Mutating an antibody Fv against a HicB-like antitoxin

The starting design is an antibody Fv with no settled way of sitting on its target: the model cannot place it with confidence. That target is a HicB-like antitoxin domain-containing protein from Cyanobacteriota, and the sequence here may be just one domain of it.

Target sequence: MKIKAIIWEEDGVWCGSVPALPGCHTWGESYEHLLEMLKDAVQGWLEVASQQEEIEPEKQLIELSL

Starting design: VH: QVQLVQSGAEVKKPGASVKVSCKASGYTFTRSAIHWVRQAPGQGLEWIGYILPSNGKTYYNQKFKNRVTMTRDTSTSTAYMELSRLRSEDTAVYYCARFRYYFSEGFSITDIWGQGTTLTVSS VL: DIQMTQSPSSLSASVGDRVTITCKASQSLKLMGNYLLNWYQQKPGKAPKLLIYAASFLASGVPSRFSGSGSGTDFTLTISPVQAEDFATYYCQQYLTSPRTFGAGTKLELK

Predicted complex (target, then binder):
Amino acid sequence: MKIKAIIWEEDGVWCGSVPALPGCHTWGESYEHLLEMLKDAVQGWLEVASQQEEIEPEKQLIELSL
Amino acid sequence: QVQLVQSGAEVKKPGASVKVSCKASGYTFTRSAIHWVRQAPGQGLEWIGYILPSNGKTYYNQKFKNRVTMTRDTSTSTAYMELSRLRSEDTAVYYCARFRYYFSEGFSITDIWGQGTTLTVSS
Amino acid sequence: DIQMTQSPSSLSASVGDRVTITCKASQSLKLMGNYLLNWYQQKPGKAPKLLIYAASFLASGVPSRFSGSGSGTDFTLTISPVQAEDFATYYCQQYLTSPRTFGAGTKLELK
């Protein structure tokens, strides 16, 4: 599965953001370092998001194995 | 029950080497960097570097670059830090840790730290 | 390297007090609209515990009596009210650049 990221430099630091995942931002000291940090950030974001769930009383929370 | 469990205390003579292990459990080992931090007795914290377990790439504090080697074994979910040419000033507690590096409003995050490994370097 | 200067080195307080610990970086810690500064708590014989990340966000499970503020180079950790379990050493840490550097620590002692 592929996900899009926006990358740029700020004062010699490589920055990245994943627009599909709000607030998923990271940085690296090189382009290659940033790419690795972005992969880590996406996985960390998804892990944290899966632990923060609120549901309405008439709805159910279930887990799916894919 | 995410945890990092480190190897036991070590006593070494100057000039020797030490290899500390850090076994991860409760999460996917290859998804997150493992950092190493040390603390000399009665002193503050000093960052040593980190390893990316997915590909084995390492990033070291320049102070340690010629003496530190970080490795990992993905089959056992274990990170290693080896420090060579030990000196008495290397006496410290050595921690491994999993840090998170992203800015996410609305999500609470925390770090996971190992229990520490005491290294004593003495004649 | 980014130098982190923490003050005071120690302070005494009673349960119920408001305490403030400061941390100054040798250069701005701003990146992407955030300040890359953590606060840690450490009790004797224990690993550090993350309290505050990105200067002002509470880490998971940290009580709201801890707060972080500041911008640029100047940052503050506030504990109000101090509880018995808060007597510990506190460290700031920048994570903008390698090497990641910590302040020298502030020991909070029971008065």
């Amino acid at each position: 599965m592929k996900i899009k990221a926006i990358i740029w430099e700020e004062d010699g630091v490589w920055c990245g953001s994943v627009p599909a995942l709000p607030g998923c931002h990271t940085w690296g000291e090189s382009y290659e370092h940033l790419l690795e940090m972005l992969k880590d950030a996406v996985q960390g974001w998804l892990e944290v998001a899966s632990q923060q769930e609120e549901i309405e009383p008439e709805k159910q929370l279930i887990e799916l194995s894919l | 029950q995410v945890q990092l469990v480190q190897s036991g205390a070590e006593v070494k003579k100057p000039g020797a080497s030490v290899k500390v292990s850090c076994k991860a459990s409760g999460y996917t080992f290859t998804r997150s960097a493992i950092h190493w931090v040390r603390q000399a007795p009665g002193q503050g914290l000093e960052w040593i570097g980190y390893i990316l377990p997915s590909n084995g790439k390492t990033y070291y504090n320049q102070k340690f670059k010629n003496r530190v080697t970080m490795t990992r074994d993905t089959s056992t979910s274990t990170a290693y830090m080896e420090l060579s040419r030990l000196r008495s000033e290397d006496t410290a507690v050595y921690y491994c840790a999993r840090f998170r590096y992203y800015f996410s409003e609305g999500f609470s995050i925390t770090d996971i730290w190992g229990q520490g490994t005491t290294l004593t370097v003495s004649s | 390297d980014i130098q982190m200067t923490q003050s005071p080195s120690s302070l005494s307080a009673s349960v119920g007090d408001r305490v403030t610990i400061t941390c100054k970086a040798s250069q701005s810690l701003k990146l992407m609209g955030n300040y890359l500064l953590n606060w840690y708590q450490q009790k004797p014989g224990k690993a550090p515990k993350l309290l505050i990340y990105a200067a002002s966000f509470l880490a998971s499970g940290v009580p709201s009596r801890f707060s972080g503020s500041g911008s640029g180079t100047d940052f503050t950790l506030t504990i109000s009210p101090v509880q018995a379990e808060d007597f510990a050493t506190y460290y700031c840490q920048q994570y903008l650049t390698s090497p990641r550097t910590f302040g020298a620590g502030t020991k909070l002692e029971l008065k």

All structures here are predicted, and every verdict on binding is computed from their interfaces rather than measured. HC and LC mark the binder's heavy and light chains, numbered sequentially along each chain rather than by an antibody scheme. Each candidate is made from, and compared with, the best design so far, called the parent.

Candidate 1. HC K to N at position 57, in CDR-H2, comes with LC M to F at position 32, in CDR-L1, and the pair is predicted to bind worse. One mutation removes a positive charge, while the other swaps a flexible side chain for a rigid ring. Neither parent nor candidate has a reliable placement, so there are no contacts to show which change matters.

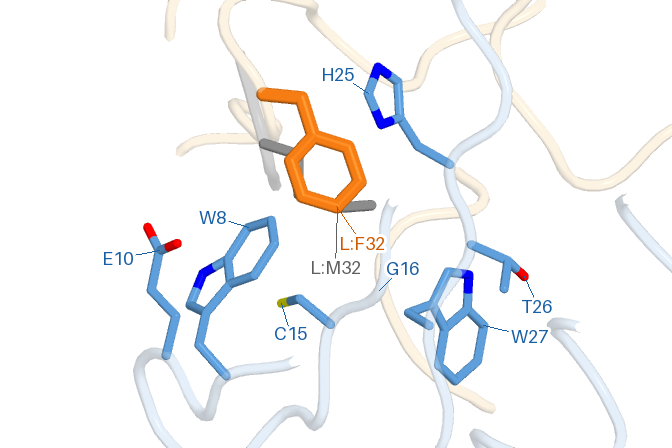
LC M to F at position 32, with the old side chain in gray, the new one in orange and target residues, including W8, C15, H25 and W27, in blue. Here and below, any dashes link polar atoms that lie close in one sampled model; the text follows the consensus of the predictions, so the two can differ.

Candidate 2. With HC K to D at position 57 and LC L to I at position 96, in CDR-L3, the prediction stays about level. The first reverses a charge and the second moves a branch in a hydrophobic side chain. The Fv still has no definite position, so this is weak evidence that either site is tolerant. Neither mutation is kept.

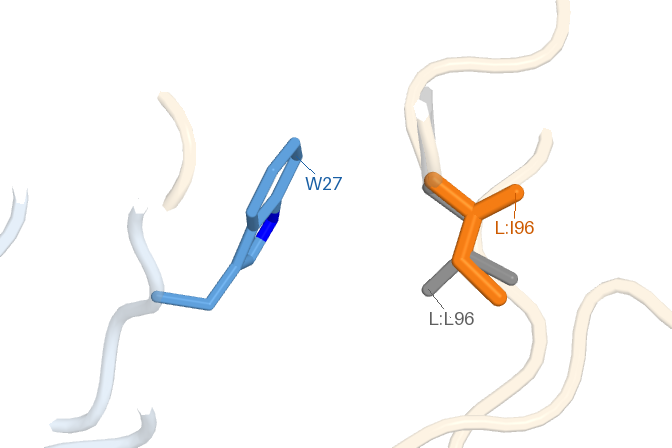
LC L to I at position 96, beside target W27.

Candidate 3. LC M to W at position 32, made alone, is less likely to bind, by the model. Tryptophan is also hydrophobic, but much broader and stiffer than methionine. The site may prefer a slender side chain, though that is an inference with no dependable contacts behind it.

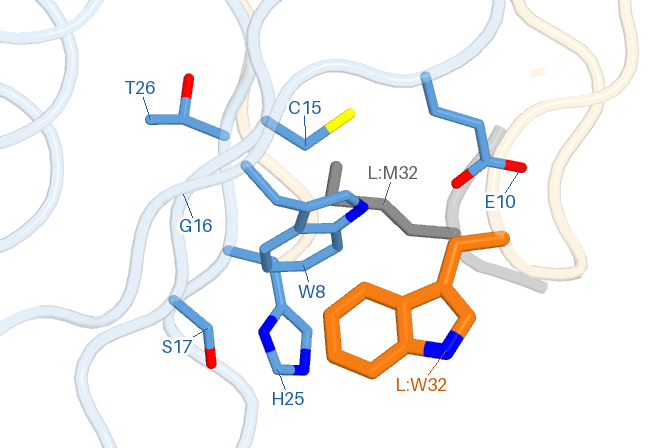
LC M to W at position 32, with target residues including W8, E10, C15 and H25.

Candidate 4. HC Y to N at position 101, in CDR-H3, makes little difference to the prediction. A large aromatic side chain becomes a small polar amide, and the complex is uncertain both before and after. The starting design remains the parent.

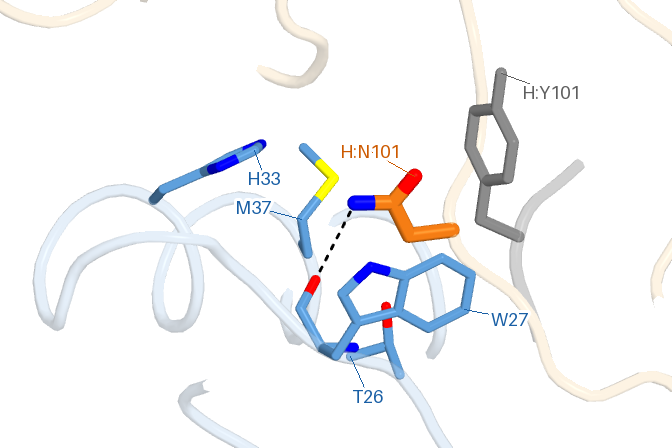
HC Y to N at position 101, with target T26, W27, H33 and M37.

Candidate 5. Combining HC K to H at position 57 with LC M to Q at position 32 gives a design that comes out behind in the prediction. Glutamine has roughly methionine's reach but is polar. Every candidate so far that replaces LC M32 has fallen back, which hints that both flexibility and hydrophobicity count there. However, the HC mutation could contribute, and there is no trustworthy interface to inspect.

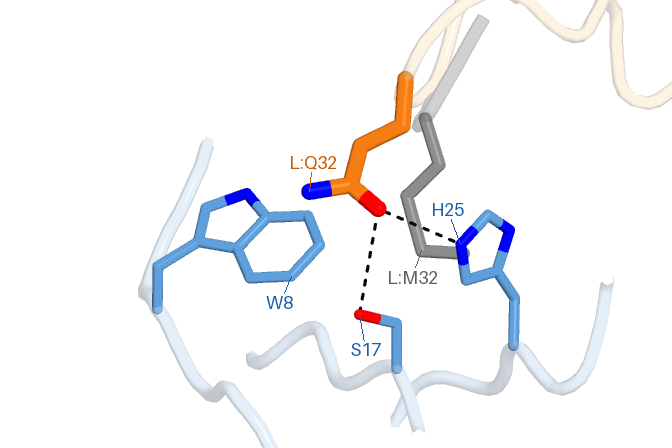
LC M to Q at position 32, with the old binder overlaid on the new pose and target W8, S17 and H25 drawn.

Candidate 6. HC S to H at position 32, in CDR-H1, is predicted to bind about as well as the parent. Putting an imidazole ring in place of a small hydroxyl leaves the placement unresolved, and the serine stays.

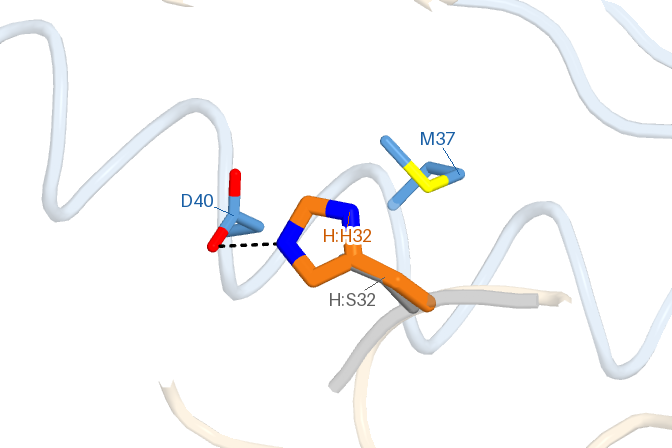
HC S to H at position 32 near target M37 and D40, with the old binder overlaid on the new pose.

Candidate 7. Two CDR-H3 mutations, HC Y to W at position 101 and HC F to H at position 103, together leave the prediction essentially unchanged. One ring grows, and the other becomes smaller and more polar. The model still cannot settle on an arrangement, and neither is carried forward.

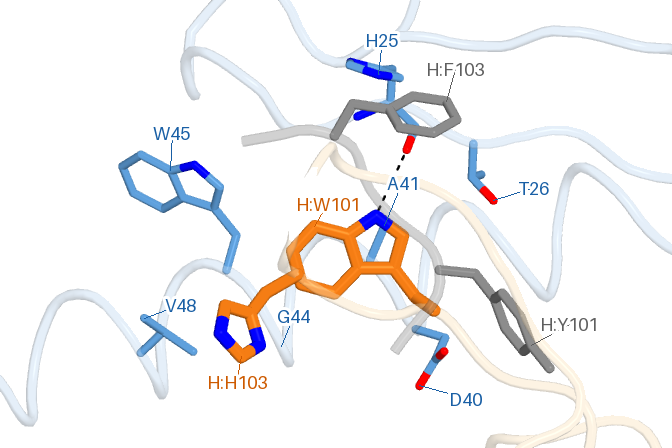
HC Y to W at position 101 and F to H at position 103, with target residues including H25, T26, D40 and W45.

Candidate 8. LC L to Y at position 31, in CDR-L1, is predicted to bind worse. As at neighboring LC position 32, an aromatic ring may be too bulky a substitute for a nonaromatic hydrophobic side chain. Without a credible pose, contacts cannot confirm that.

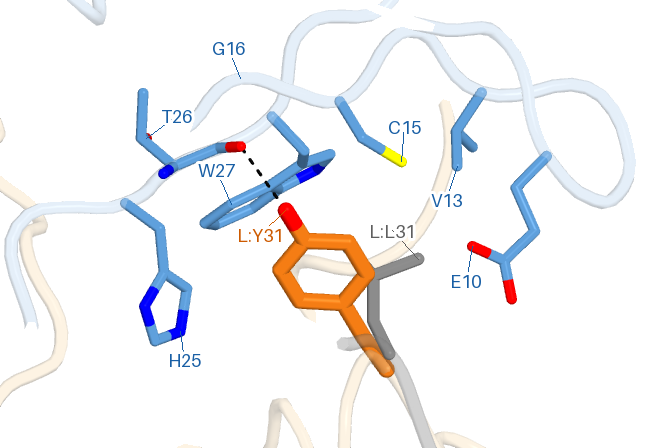
LC L to Y at position 31, with target residues including V13, C15 and W27.

Candidate 9. LC T to L at position 97, in CDR-L3, comes out far ahead in the prediction. The previously unplaced Fv now takes up a defined position, with LC L97 resting against target E29. Leucine is longer than threonine and has no hydroxyl, so it may suit the nonpolar stem of that glutamate. This contact seems too modest to explain such a large gain, and the mutation may also help the loop adopt a shape that fits. This candidate becomes the parent.

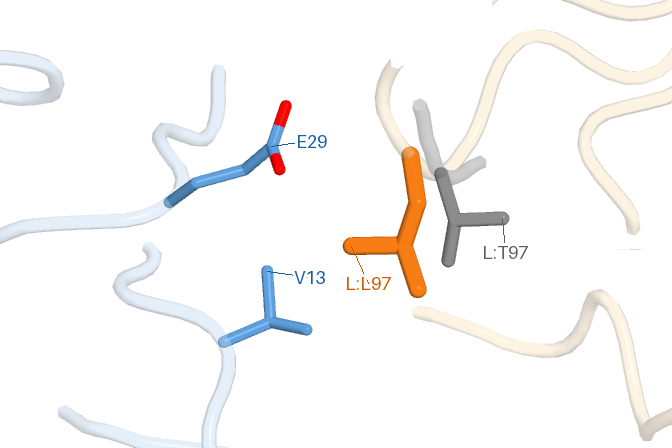
LC T to L at position 97, with target V13 and E29.

Candidate 10. HC R to N at position 31, in CDR-H1, is more likely to bind, by the model. Arginine lies against Q43 and E47 on the target's helix, and asparagine touches the same residues, so the contacts do not explain the gain. Arginine might look like the natural partner for a glutamate, but it forms no salt bridge here, and a compact amide may simply be easier to accommodate. The mutation is kept alongside LC L97.

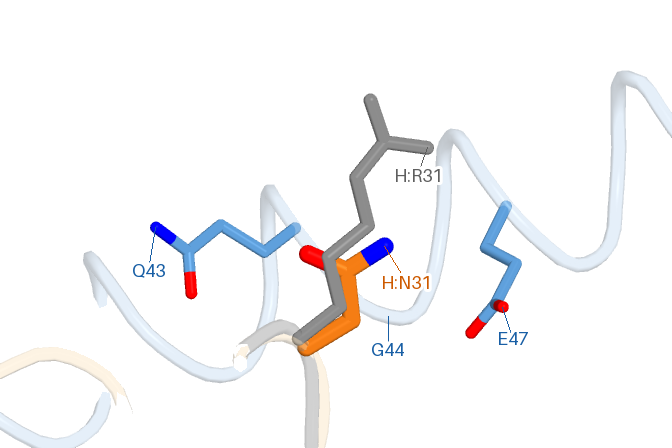
HC R to N at position 31, with target Q43, G44 and E47.

Candidate 11. LC L to P at position 36, in CDR-L1, roughly ties with the parent in the prediction. Both residues sit against target W27. Proline's nonpolar ring apparently does leucine's job well enough, despite constraining the backbone, but it offers no clear advantage and is not adopted.

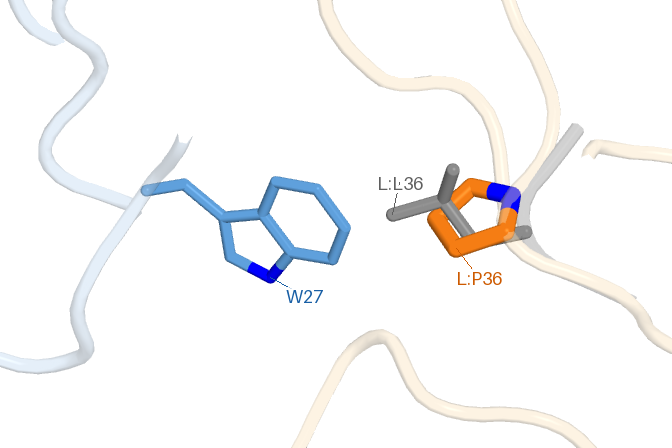
LC L to P at position 36, beside target W27.

Candidate 12. HC T to R at position 28, in CDR-H1, is paired with LC M to K at position 32, and the result is predicted to bind far worse. In the parent, HC T28 has a backbone hydrogen bond with target E47. LC M32 nestles among target W8, C15, H25, T26 and W27, and has a backbone hydrogen bond with target E10. After the mutations, the model can no longer place the Fv reliably. Pushing lysine's charge into that largely nonpolar patch is a plausible cause, consistent with the earlier setbacks involving LC M32, but the arginine is never tested separately.

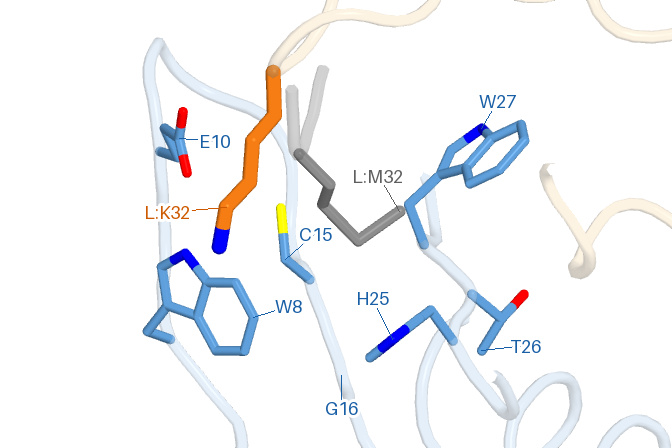
LC M to K at position 32, with target residues including W8, C15, H25 and W27.

Candidate 13. HC S to P at position 104, in CDR-H3, leaves predicted binding about where it was. Serine touches target G23 and shares a backbone-to-backbone hydrogen bond with it. Proline, which lacks a backbone NH, leans against target W45 instead. Elsewhere, HC Y101 picks up contact with target W27, while HC F107 loses contact with target W45. The gains and losses appear to cancel, and the parent keeps its serine.

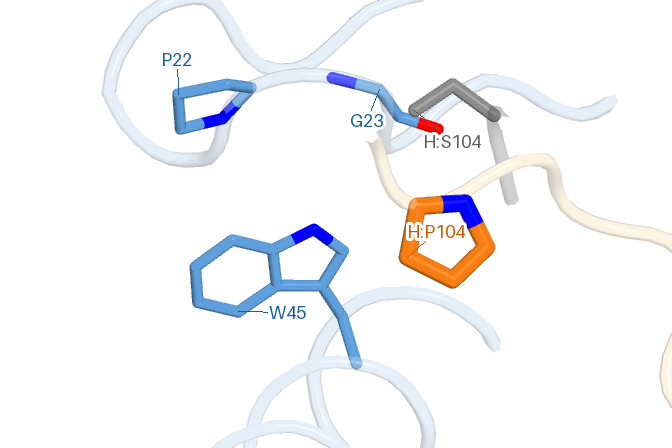
HC S to P at position 104, with the old binder overlaid on the new pose and target P22, G23 and W45 drawn.

Candidate 14. HC Y to W at position 50, in CDR-H2, is far less likely to bind, by the model. The tyrosine hydrogen-bonds to target H33 and lies against target M37, whereas with tryptophan the whole placement becomes uncertain. Tryptophan has no hydroxyl and carries a wider ring system, so it probably cannot reproduce that fit against the helix.

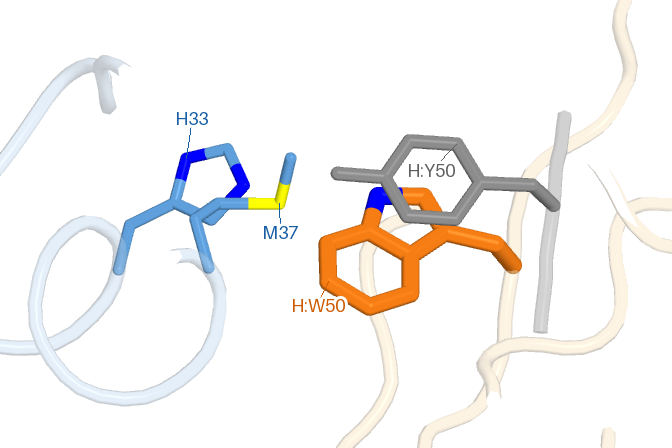
HC Y to W at position 50, with target H33 and M37.

Candidate 15. HC Y to N at position 101 and HC Y to F at position 102, both in CDR-H3, together come out ahead in the prediction. HC Y101 has no consistent partner in the parent. The asparagine makes a backbone hydrogen bond with target T26, touches target M37 and hydrogen-bonds to target D40. Next door, tyrosine touches only target A41, while phenylalanine also reaches target G44 and W45. HC F103 gains a backbone-to-backbone hydrogen bond with target H25 as well. A smaller polar residue followed by a fully nonpolar ring may let the loop settle between the target's strand and helix. The asparagine alone was neutral in candidate 4, but in a parent with no defined pose, so the credit cannot be divided. Both mutations are carried forward.

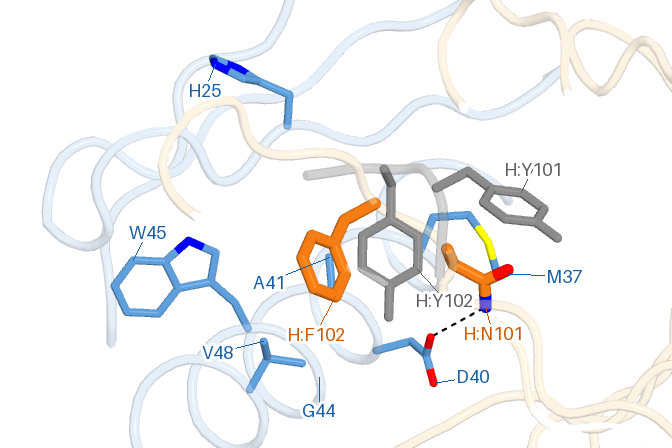
HC Y to N at position 101 and Y to F at position 102, with target residues including M37, D40, A41, G44 and W45.

Candidate 16. LC N to K at position 34, in CDR-L1, has no appreciable effect on the prediction. Neither residue keeps up a contact with the target, which probably explains why the added charge goes unnoticed. The parent is unchanged.

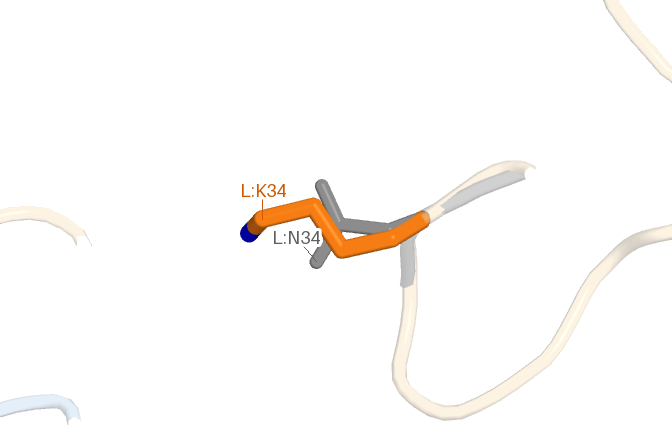
LC N to K at position 34, with no target residue near enough to be drawn.

Candidate 17. HC Y to E at position 50 is predicted to bind worse. Glutamate preserves the hydrogen bond to target H33 but gives up the contact with target M37. The surroundings shift too: HC L52 moves from target M37 and D40 to target H33 and E36, HC S32 gains a hydrogen bond to target D40, and HC T28 loses its backbone hydrogen bond with target E47. Taken with candidate 14, this suggests that the site needs both a hydrogen-bonding group and a ring of tyrosine's size. The tyrosine stays.

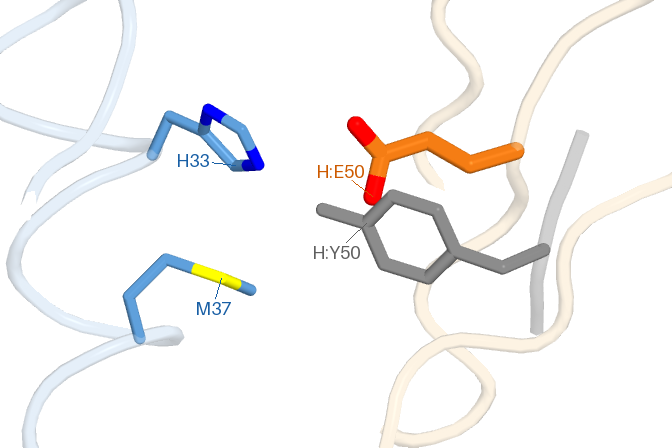
HC Y to E at position 50, with target H33 and M37.

The best design overall is candidate 15, which carries LC T to L at position 97, HC R to N at position 31, HC Y to N at position 101 and HC Y to F at position 102. It is predicted to bind far better than the start, although the model is only moderately confident of its interface.

Final design: VH: QVQLVQSGAEVKKPGASVKVSCKASGYTFTNSAIHWVRQAPGQGLEWIGYILPSNGKTYYNQKFKNRVTMTRDTSTSTAYMELSRLRSEDTAVYYCARFRNFFSEGFSITDIWGQGTTLTVSS VL: DIQMTQSPSSLSASVGDRVTITCKASQSLKLMGNYLLNWYQQKPGKAPKLLIYAASFLASGVPSRFSGSGSGTDFTLTISPVQAEDFATYYCQQYLLSPRTFGAGTKLELK

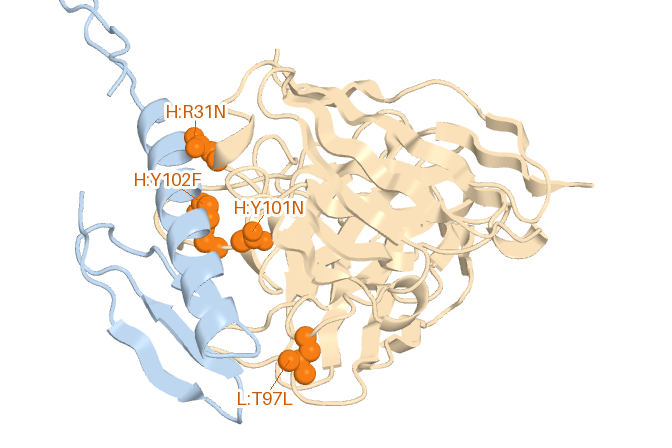
The whole final complex, with the target in pale blue, the binder in pale orange and the side chains that differ from the start as orange spheres.

So what does this target want? The predictions favor a binder that covers both its strands and its helix. On the strand side, target W27 is the hub, surrounded by LC L31, M32, L36 and Y95 and HC F103, with backbone hydrogen bonds from LC Y95 and L96. Leucine is favored at LC position 31, and flexible, hydrophobic methionine at LC position 32. Leucine at LC position 97 brings the largest predicted gain, meeting target E29 beside the hydrogen-bonding LC S98.

Along the helix, the predictions favor tyrosine at HC position 50 for target H33 and M37, and a compact amide at HC position 31 for target Q43 and E47. In CDR-H3 they favor small, polar HC N101 paired with nonpolar, aromatic HC F102. HC F107 covers target W45, V48, A49 and Q52, and modelled salt bridges join HC K57 to target E36 and HC R100 to target E47, though no candidate isolates their value.

The predictions argue against bulky rings at LC positions 31 and 32, against tryptophan or glutamate at HC position 50 and, less certainly, against polar or charged replacements for LC M32.